The target was large ribosomal subunit protein uL10m (mRpL10) from Drosophila melanogaster.

Target sequence: RGKINIQRPKAPHYERARVVAVTQPKYPELPKAKSCFKTRAERTQQQQENPYNEIIAREVRNWLDHSRLVAFFHLSSITADDIFRVRVQLHKQNLHLKSYGSKIIEQAVKNTRYEAIVPLFHSNHCIVFSPDPEKTAALLRIVRRVPQMVLLGGIVEETMLSRNQLVAYAQMPGLHAVQAQLVQTLSQAPGHLIQQLQAHQNSFVQVLDVHAKNQMNEETPKST

Starting antibody Fv, numbered sequentially along each chain: VH: QVELVQSGAEVKKPGESLKISCKGSGYSFTDYWIGWVRQAPGKGLEWMGQIYPGDSDTRYSPSFQGQVTISADKSISTAYLQWSSLKASDTAMYYCATGFYYWGEFDYWGQGTLVTVSS VL: DIALTQPASVSGSPGQSITISCTGTSSDVGGYNYVSWYQQHPGKAPKLMIYDVSNRPSGVSNRFSGSKSGNTASLTISGLQAEDEADYYCSSYDSYSTPYVFGGGTKLTVL

Structure prediction before any mutation:
């Protein structure tokens, strides 16, 4: 019984979902255009509505439904080795780093209260899911050492939180030292990254000054 | 304006109990950690511990764990530092402090409470 | 022993620049950007001069600057003035359960 991934949120997750997506689909046919001529953008958009995208969107919905903590990040250029190390550290804390296309996320949150998150995903991004909202502090501690991941905001206990609110949440009882390090790094970063983030998260870089030390010293907080 | 006002100086004998206070005003008392810092005469600063008044989450320095009790009464925006049995070595200046730069750096300090413990 | 190491004293003449060091370990000063500096005049409560390694609170002179390299943080005071004569303490985040550690303090004398 595929148990290895079961201690994580049960996303049916075991990424097999993956698997199923690969093995089951008949490759969706390109929808026939109804208009006499279509731009490249229109054709691409129609292709993205194929059934394979819906399967992946259901996976995203499943993660959202089973995760009491969801965090959204802008992802700048990062080596495969560095992102792998980050994923391993996150996994130790029951934090699951995922990336999905913006159209798939849009489909996943369509007709839900989470539709407001869609603008966060028109740039390079990643998402962290966890069933444990108490792990917010550990998440921010780990990411503080990764300047390529910039916190945009999140969802805790089905409540959407801005970056500032999520950071404040992580400071609450049992946790302090959030983001001073990250805010300092981001506040001193080259301006264009900050400007892109400001398109959706005004000023929010300034408040991501989280301290990486919390991430290191709380790597074994006891989850019960 | 943000202000931390501590209780007045104390002169005590060894073995007596003592509870000193730190009242915060001009800010949301429950939203920030408030800490206690000891400074023995002629010595440096020592962090004793801190409390988050919103839920009473309390942290102690290992050097002071079990030696003092830190508490807060959020209804009157006051934090406390308490000894059940004072020792002569507890003679020191005690400061409370809080801060609003993300994640609790101590930007605001009380005026200090001098505790003298002598026979 | 988690105390941060500072020189016991430093001195300088008016107008000069001086630097006070604060050395910790890779688990505190080296591991985080949560280094602060405090100034304490005799008989007064400490005053925050620098937080997060290099940031000045509102109202602190730009003569005060901070930096960090490896496990050592530094406070630099340029244009030294008589009023800068005081004790200076660094602090750093250490762990969730013991979030603050102070340095032993440095007495600055203005000659």
């Amino acid at each position: 019984r595929g148990k290895i991934n079961i201690q994580r949120p049960k996303a049916p997750h075991y990424e097999r979902a993956r698997v199923v997506a690969v093995t089951q689909p008949k490759y969706p046919e390109l929808p026939k255009a109804k208009s006499c001529f279509k731009t490249r953008a229109e054709r691409t958009q129609q292709q993205q509505e194929n059934p394979y995208n819906e399967i992946i969107a259901r996976e995203v919905r499943n993660w959202l439904d089973h995760s009491r903590l969801v965090a959204f990040f802008h992802l700048s250029s990062i080596t495969a080795d560095d992102i792998f190390r980050v994923r391993v550290q996150l996994h130790k804390q029951n934090l699951h780093l995922k990336s999905y296309g913006s159209k798939i996320i849009e489909q996943a949150v369509k007709n839900t209260r989470y539709e407001a998150i869609v603008p966060l995903f028109h740039s390079n991004h990643c998402i962290v899911f966890s069933p444990d909202p108490e792990k917010t502090a550990a998440l921010l501690r780990i990411v503080r050492r990764v300047p390529q991941m910039v916190l945009l905001g999140g969802i805790v206990e089905e409540t959407m939180l801005s970056r500032n609110q999520l950071v404040a949440y992580a400071q609450m009882p049992g946790l302090h030292a959030v983001q001073a390090q990250l805010v300092q790094t981001l506040s001193q970063a080259p301006g264009h990254l900050i400007q892109q983030l400001q398109a959706h998260q005004n000023s929010f870089v300034q408040v991501l000054d989280v301290h990486a030390k919390n991430q290191m010293n709380e790597e074994t907080p006891k989850s019960t | 304006q943000v202000e931390l006002v501590q209780s007045g100086a104390e002169v005590k004998k060894p073995g007596e109990s003592l509870k000193i206070s730190c009242k915060g005003s001009g800010y949301s008392f429950t939203d920030y950690w408030i800490g206690w810092v000891r400074q023995a005469p002629g010595k440096g600063l020592e962090w004793m511990g801190q409390i988050y008044p919103g839920d009473s989450d309390t942290r102690y320095s290992p050097s002071f764990q079990g030696q003092v009790t830190i508490s807060a009464d959020k209804s009157i925006s006051t934090a406390y530092l308490q000894w059940s049995s004072l020792k002569a070595s507890d003679t020191a200046m005690y400061y409370c402090a809080t801060g609003f730069y993300y994640w609790g750096e101590f930007d605001y300090w009380g005026q200090g409470t001098l505790v003298t413990v002598s026979s | 022993d988690i105390a941060l190491t500072q020189p016991a004293s430093v001195s300088g003449s008016p107008g000069q620049s001086i630097t006070i060091s604060c050395t910790g370990t890779s688990s505190d000063v080296g591991g985080y950007n949560y280094v602060s500096w405090y100034q304490q005049h005799p008989g007064k409560a400490p005053k925050l001069m620098i937080y997060d390694v290099s940031n000045r609170p509102s109202g602190v002179s730009n003569r005060f600057s901070g930096s960090k390299s490896g496990n050592t943080a530094s406070l630099t005071i340029s244009g030294l003035q008589a009023e800068d004569e005081a004790d200076y303490y660094c602090s750093s985040y250490d762990s969730y359960s013991t979030p603050y550690v102070f340095g032993g303090g440095t007495k600055l004398t203005v000659l």

Every structure and binding outcome described here was a computed prediction, not a measurement.

## Mutant 1

The binder bearing tyrosine in place of heavy-chain Ser56 and serine in place of heavy-chain Gly99 was predicted to engage the target about as tightly as the starting design. Neither could be placed reliably on the target, leaving no contacts to compare. The starting design remained the running best.

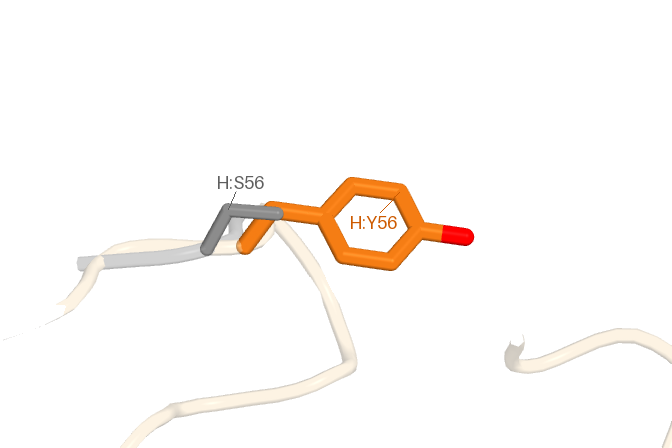
Tyrosine (orange) in place of heavy-chain Ser56 (gray), with target residues, blue in other close-ups, too distant to draw. These views use one predicted model apiece and draw its polar contacts as dashes; some don't hold up in repeat predictions, and the text doesn't count them.

## Mutant 2

The variant with tryptophan in place of light-chain Tyr96 and aspartate in place of light-chain Thr98 was predicted to perform far better, and became the running best. A defined binding pose appeared, with Trp96 of CDR-L3 resting against target Arg85 and Gln89. A broad indole ring suits such long side chains and may have helped anchor the loop. Asp98 made no lasting contact, but the two swaps were not separated.

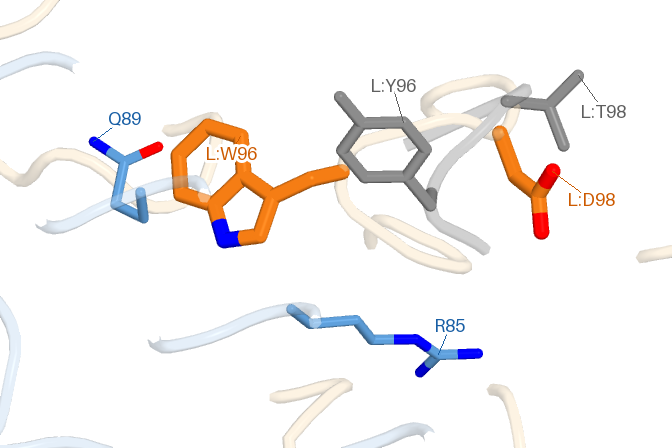
Light-chain swaps to Trp96 and Asp98, with target Arg85 and Gln89.

## Mutant 3

Serine in place of heavy-chain Gly99, with aspartate in place of heavy-chain Glu105, greatly destabilized the modelled complex. In CDR-H3, Glu105 had formed a salt bridge with target Arg145, while Gly99 had no regular partner. The pose now became uncertain, perhaps because a shorter acid and a less flexible backbone fitted this version of the loop poorly.

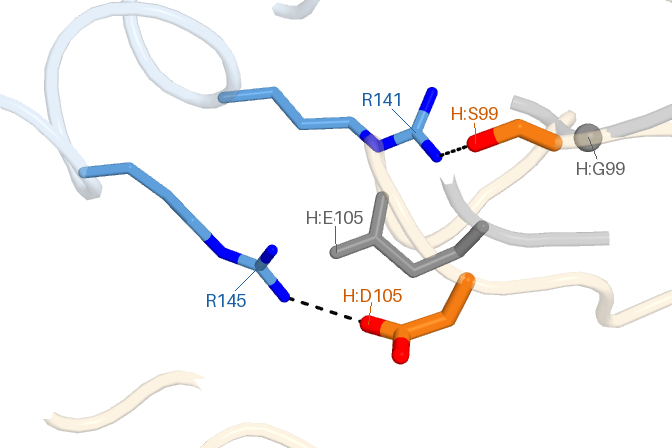
Heavy-chain swaps to Ser99 and Asp105, with target Arg141 and Arg145.

## Mutant 4

Isoleucine in place of both heavy-chain Gln50 and light-chain Val29 was a probable impairment, and a large one. Neither original residue, in CDR-H2 and CDR-L1 respectively, had consistently touched the target, so direct contacts did not explain why the binder lost its defined pose.

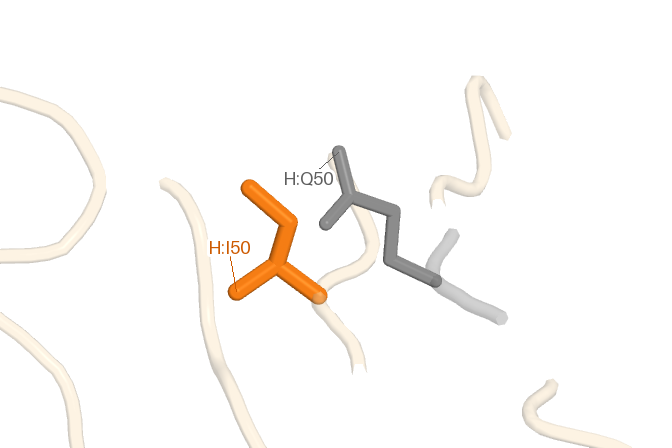
Isoleucine in place of heavy-chain Gln50, with no target residue near enough to draw.

## Mutant 5

This binder carried leucine in place of heavy-chain Tyr101, aspartate in place of heavy-chain Glu105, threonine in place of light-chain Asp94 and phenylalanine in place of light-chain Tyr100. It was predicted to engage the target less tightly than the running best, and had no reliable pose. The heavy-chain swaps altered two CDR-H3 contact residues: Tyr101 had lain against target Arg141, and Glu105 had paired with target Arg145. The light-chain residues had lacked stable contacts.

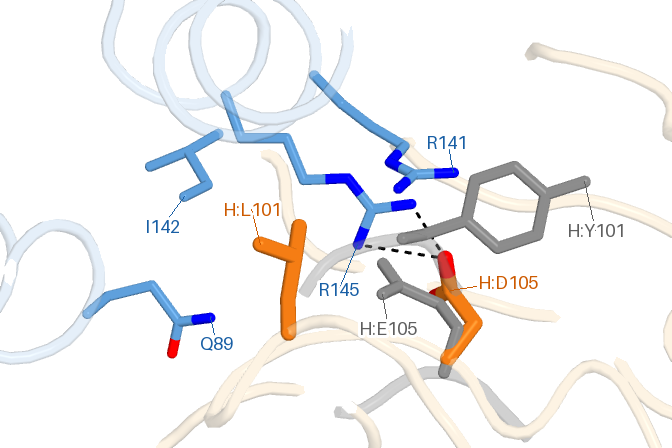
Heavy-chain swaps to Leu101 and Asp105, with target Gln89, Arg141, Ile142 and Arg145.

## Mutant 6

The variant with only leucine in place of heavy-chain Tyr101 and aspartate in place of heavy-chain Glu105 was predicted to perform far worse than the running best. Shrinking the partners of target Arg141 and Arg145 again left the pose unresolved. The light-chain swaps in mutant 5 may therefore have softened that loss.

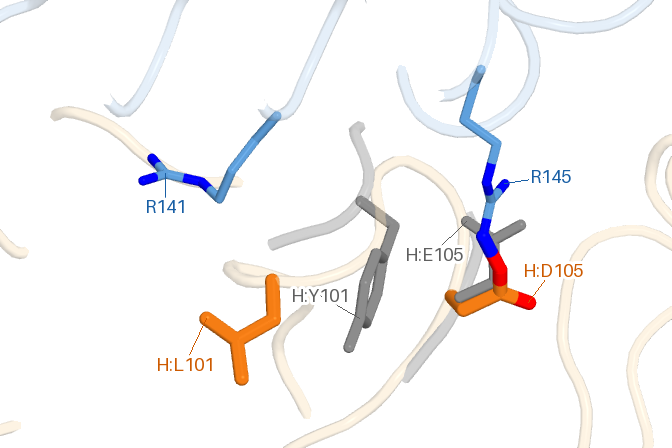
Heavy-chain swaps to Leu101 and Asp105, with target Arg141 and Arg145.

## Mutant 7

Leucine in place of heavy-chain Tyr101, alone, left the predicted stability about unchanged and was not kept. Where tyrosine had leaned on target Arg141, leucine only grazed Arg144. As the binder shifted, heavy-chain Phe100 lost its backbone hydrogen bond to target Arg141, while light-chain Trp96 gained contacts with target Arg85 and Val146. Comparison with mutant 6 suggested that heavy-chain Asp105 was costly in this background.

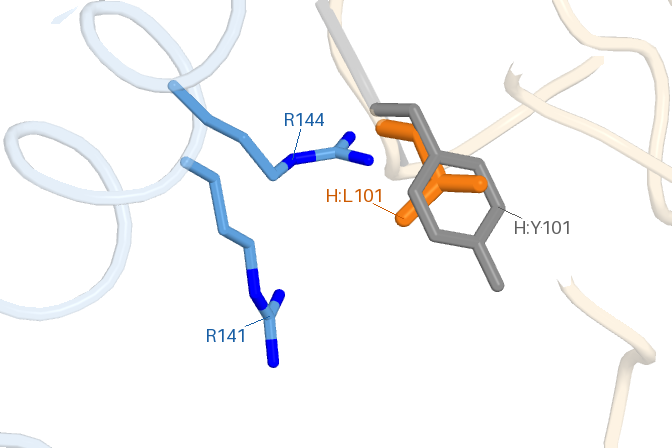
Leucine in place of heavy-chain Tyr101, with target Arg141 and Arg144.

## Mutant 8

The heavy chain received isoleucine in place of Gln50, arginine in place of Thr98, serine in place of Gly99, leucine in place of Tyr101 and aspartate in place of Glu105. Together they were a probable large improvement, and all five entered the running best.

In a shifted pose, Leu101 nestled against target Gln89, Ile142 and Arg145 instead of Arg141, gaining a hydrophobic partner in Ile142. Asp105 kept the salt bridge to target Arg145. Heavy-chain Tyr32 gained a hydrogen bond to target Arg141, while heavy-chain Asp31 lost its salt bridge to target Lys135.

Ile50 and Ser99 made no persistent contact, and Arg98 sat near target Arg141, normally an unfavorable pairing of like charges. Arg98 was the only previously untried swap and may have reshaped CDR-H3, but it was never isolated. Swaps from losing mutants could evidently succeed in another combination.

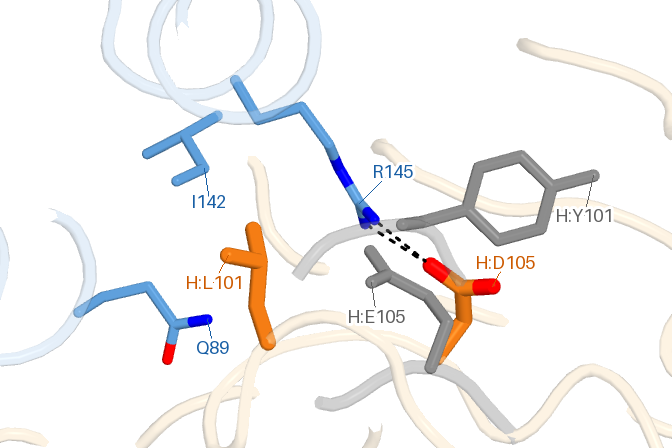
Heavy-chain swaps to Leu101 and Asp105, with target Gln89, Ile142 and Arg145.

## Mutant 9

The heavy chain took tyrosine in place of Asp31, aspartate in place of Tyr32 and glutamine in place of Asp55; the light chain took aspartate in place of Tyr51 and tryptophan in place of Asp52. This binder was predicted to engage far less tightly than the running best, and could not be placed with confidence.

Heavy-chain Asp55 and light-chain Asp52 had formed salt bridges with target Lys92 and Arg145 respectively, and Tyr32 had hydrogen-bonded to target Arg141. The other two residues had only brushed the target. Removing well-placed acids from a basic site plausibly contributed.

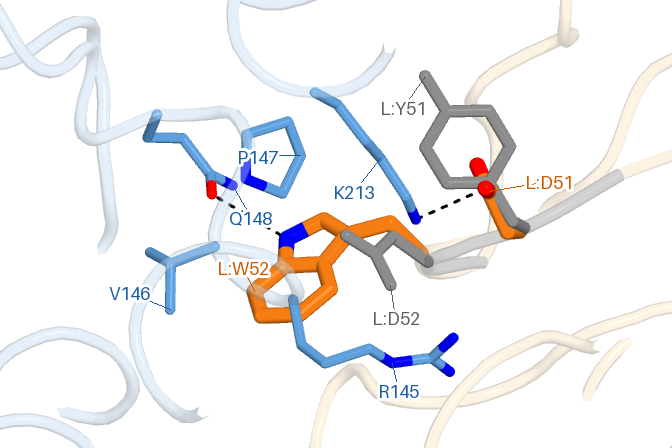
Light-chain swaps to Asp51 and Trp52, with target residues including Arg145, Val146 and Pro147.

## Mutant 10

This variant had phenylalanine in place of heavy-chain Ile50 and glutamate in place of heavy-chain Asp105, plus light-chain isoleucine in place of Val29, threonine in place of Asp94 and phenylalanine in place of Tyr100. It was predicted to perform slightly better and became the running best.

Of these, only Glu105 made a lasting contact, preserving the salt bridge to target Arg145. The modest gain may have come from a shift in pose: heavy-chain Trp103 settled against target Val86 and Ile142, and the backbone of heavy-chain Tyr102 hydrogen-bonded to target Gln89, although some contacts with target Arg85 were lost.

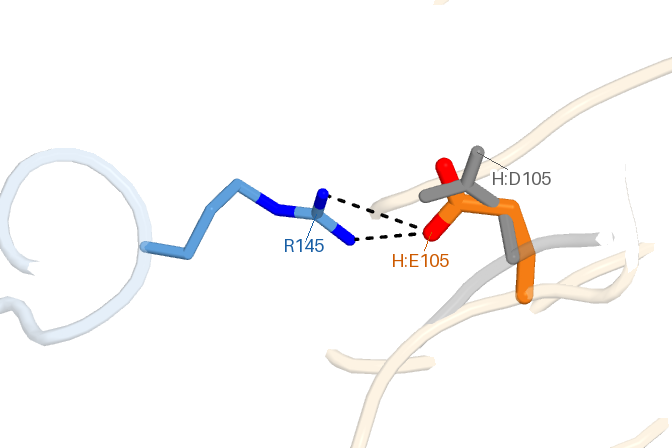
Glutamate in place of heavy-chain Asp105, with target Arg145.

## Mutant 11

Tyrosine in place of light-chain Trp96 left the modelled complex about as stable as before, and tryptophan stayed. The smaller ring still covered target Phe84 and Arg85 but no longer reached Val88. Either aromatic apparently sufficed at this stage.

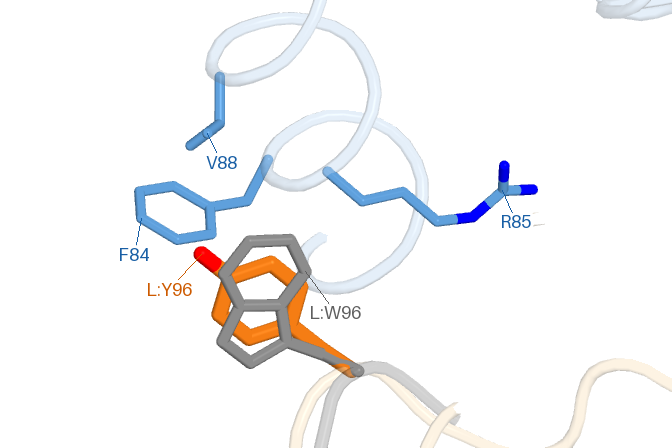
Tyrosine in place of light-chain Trp96, with target Phe84, Arg85 and Val88.

## Mutant 12

Glutamine in place of heavy-chain Asp55 was a probable large impairment. This CDR-H2 aspartate had formed a salt bridge with target Lys92. Glutamine still touched and hydrogen-bonded to that lysine, but the pose moved and light-chain Trp96 left target Val88. Neutral hydrogen bonds seemed a poor substitute for the charge pair.

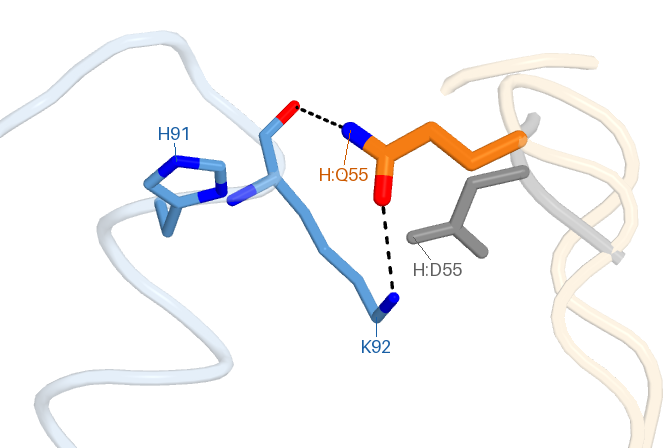
Glutamine in place of heavy-chain Asp55, with target His91 and Lys92.

## Mutant 13

The binder bearing aspartate in place of heavy-chain Glu105, alanine in place of light-chain Thr94 and tyrosine in place of light-chain Trp96 was expected to engage about as tightly as the running best, and was not kept. Asp105 still paired with target Arg145, position 94 still lacked a regular partner, and Tyr96 met target Ile4, Phe84 and Arg85. New heavy-chain hydrogen bonds to target Arg1 and Lys3 brought no evident net benefit.

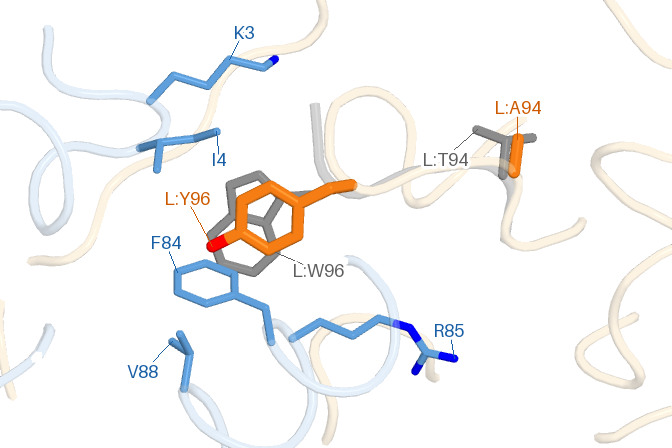
Light-chain swaps to Ala94 and Tyr96, with target Lys3, Ile4, Phe84, Arg85 and Val88.

## Mutant 14

The variant with histidine in place of light-chain Ser36 was predicted to perform on par with the running best, and was not kept. This CDR-L1 position went from no stable contact to a glancing one with target Arg145. Light-chain Tyr32 picked up target Lys3 and Asn5, but reaching the target's N-terminus again seemed to add little.

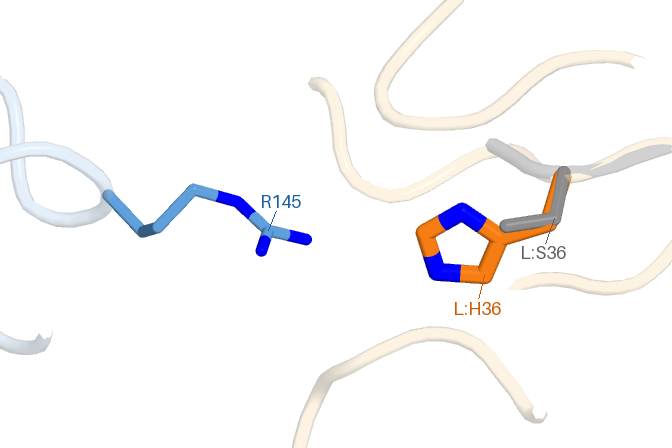
Histidine in place of light-chain Ser36, with target Arg145.

## What the predictions favored

The overall best was mutant 10, built on mutants 2 and 8. It had a confidently modelled interface and was predicted to bind far better than the starting design.

Final sequence: VH: QVELVQSGAEVKKPGESLKISCKGSGYSFTDYWIGWVRQAPGKGLEWMGFIYPGDSDTRYSPSFQGQVTISADKSISTAYLQWSSLKASDTAMYYCARSFLYWGEFDYWGQGTLVTVSS VL: DIALTQPASVSGSPGQSITISCTGTSSDIGGYNYVSWYQQHPGKAPKLMIYDVSNRPSGVSNRFSGSKSGNTASLTISGLQAEDEADYYCSSYTSWSDPFVFGGGTKLTVL

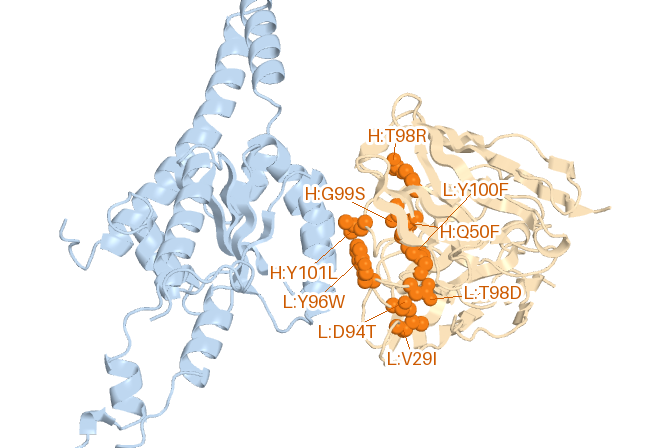
The final complex, with the target pale blue, the binder pale orange and side chains that differ from the start as orange spheres.

The predictions favored acids facing the basic residues of this mostly helical site. Heavy-chain Asp55 and Asp57 paired with target Lys92, with Asp55 supported by a single swap. Light-chain Asp52 and heavy-chain position 105 paired with target Arg145, and either glutamate or aspartate served at 105 in the later designs.

They also favored aromatic and hydrophobic side chains. Heavy-chain Phe100, Leu101 and Trp103 gathered around target Ile142, while the CDR-H3 backbone and heavy-chain Trp33 hydrogen-bonded to target Gln89. Heavy-chain Tyr32 hydrogen-bonded to target Arg141, and tryptophan or tyrosine at light-chain 96 covered target Phe84 and Arg85. Most of these roles rested on modelled contacts rather than isolated swaps.

The predictions argued against neutralizing heavy-chain Asp55, counting on extra contacts at the target's N-terminus, or assuming that a swap would behave alike in every background, even at positions that did not touch the target.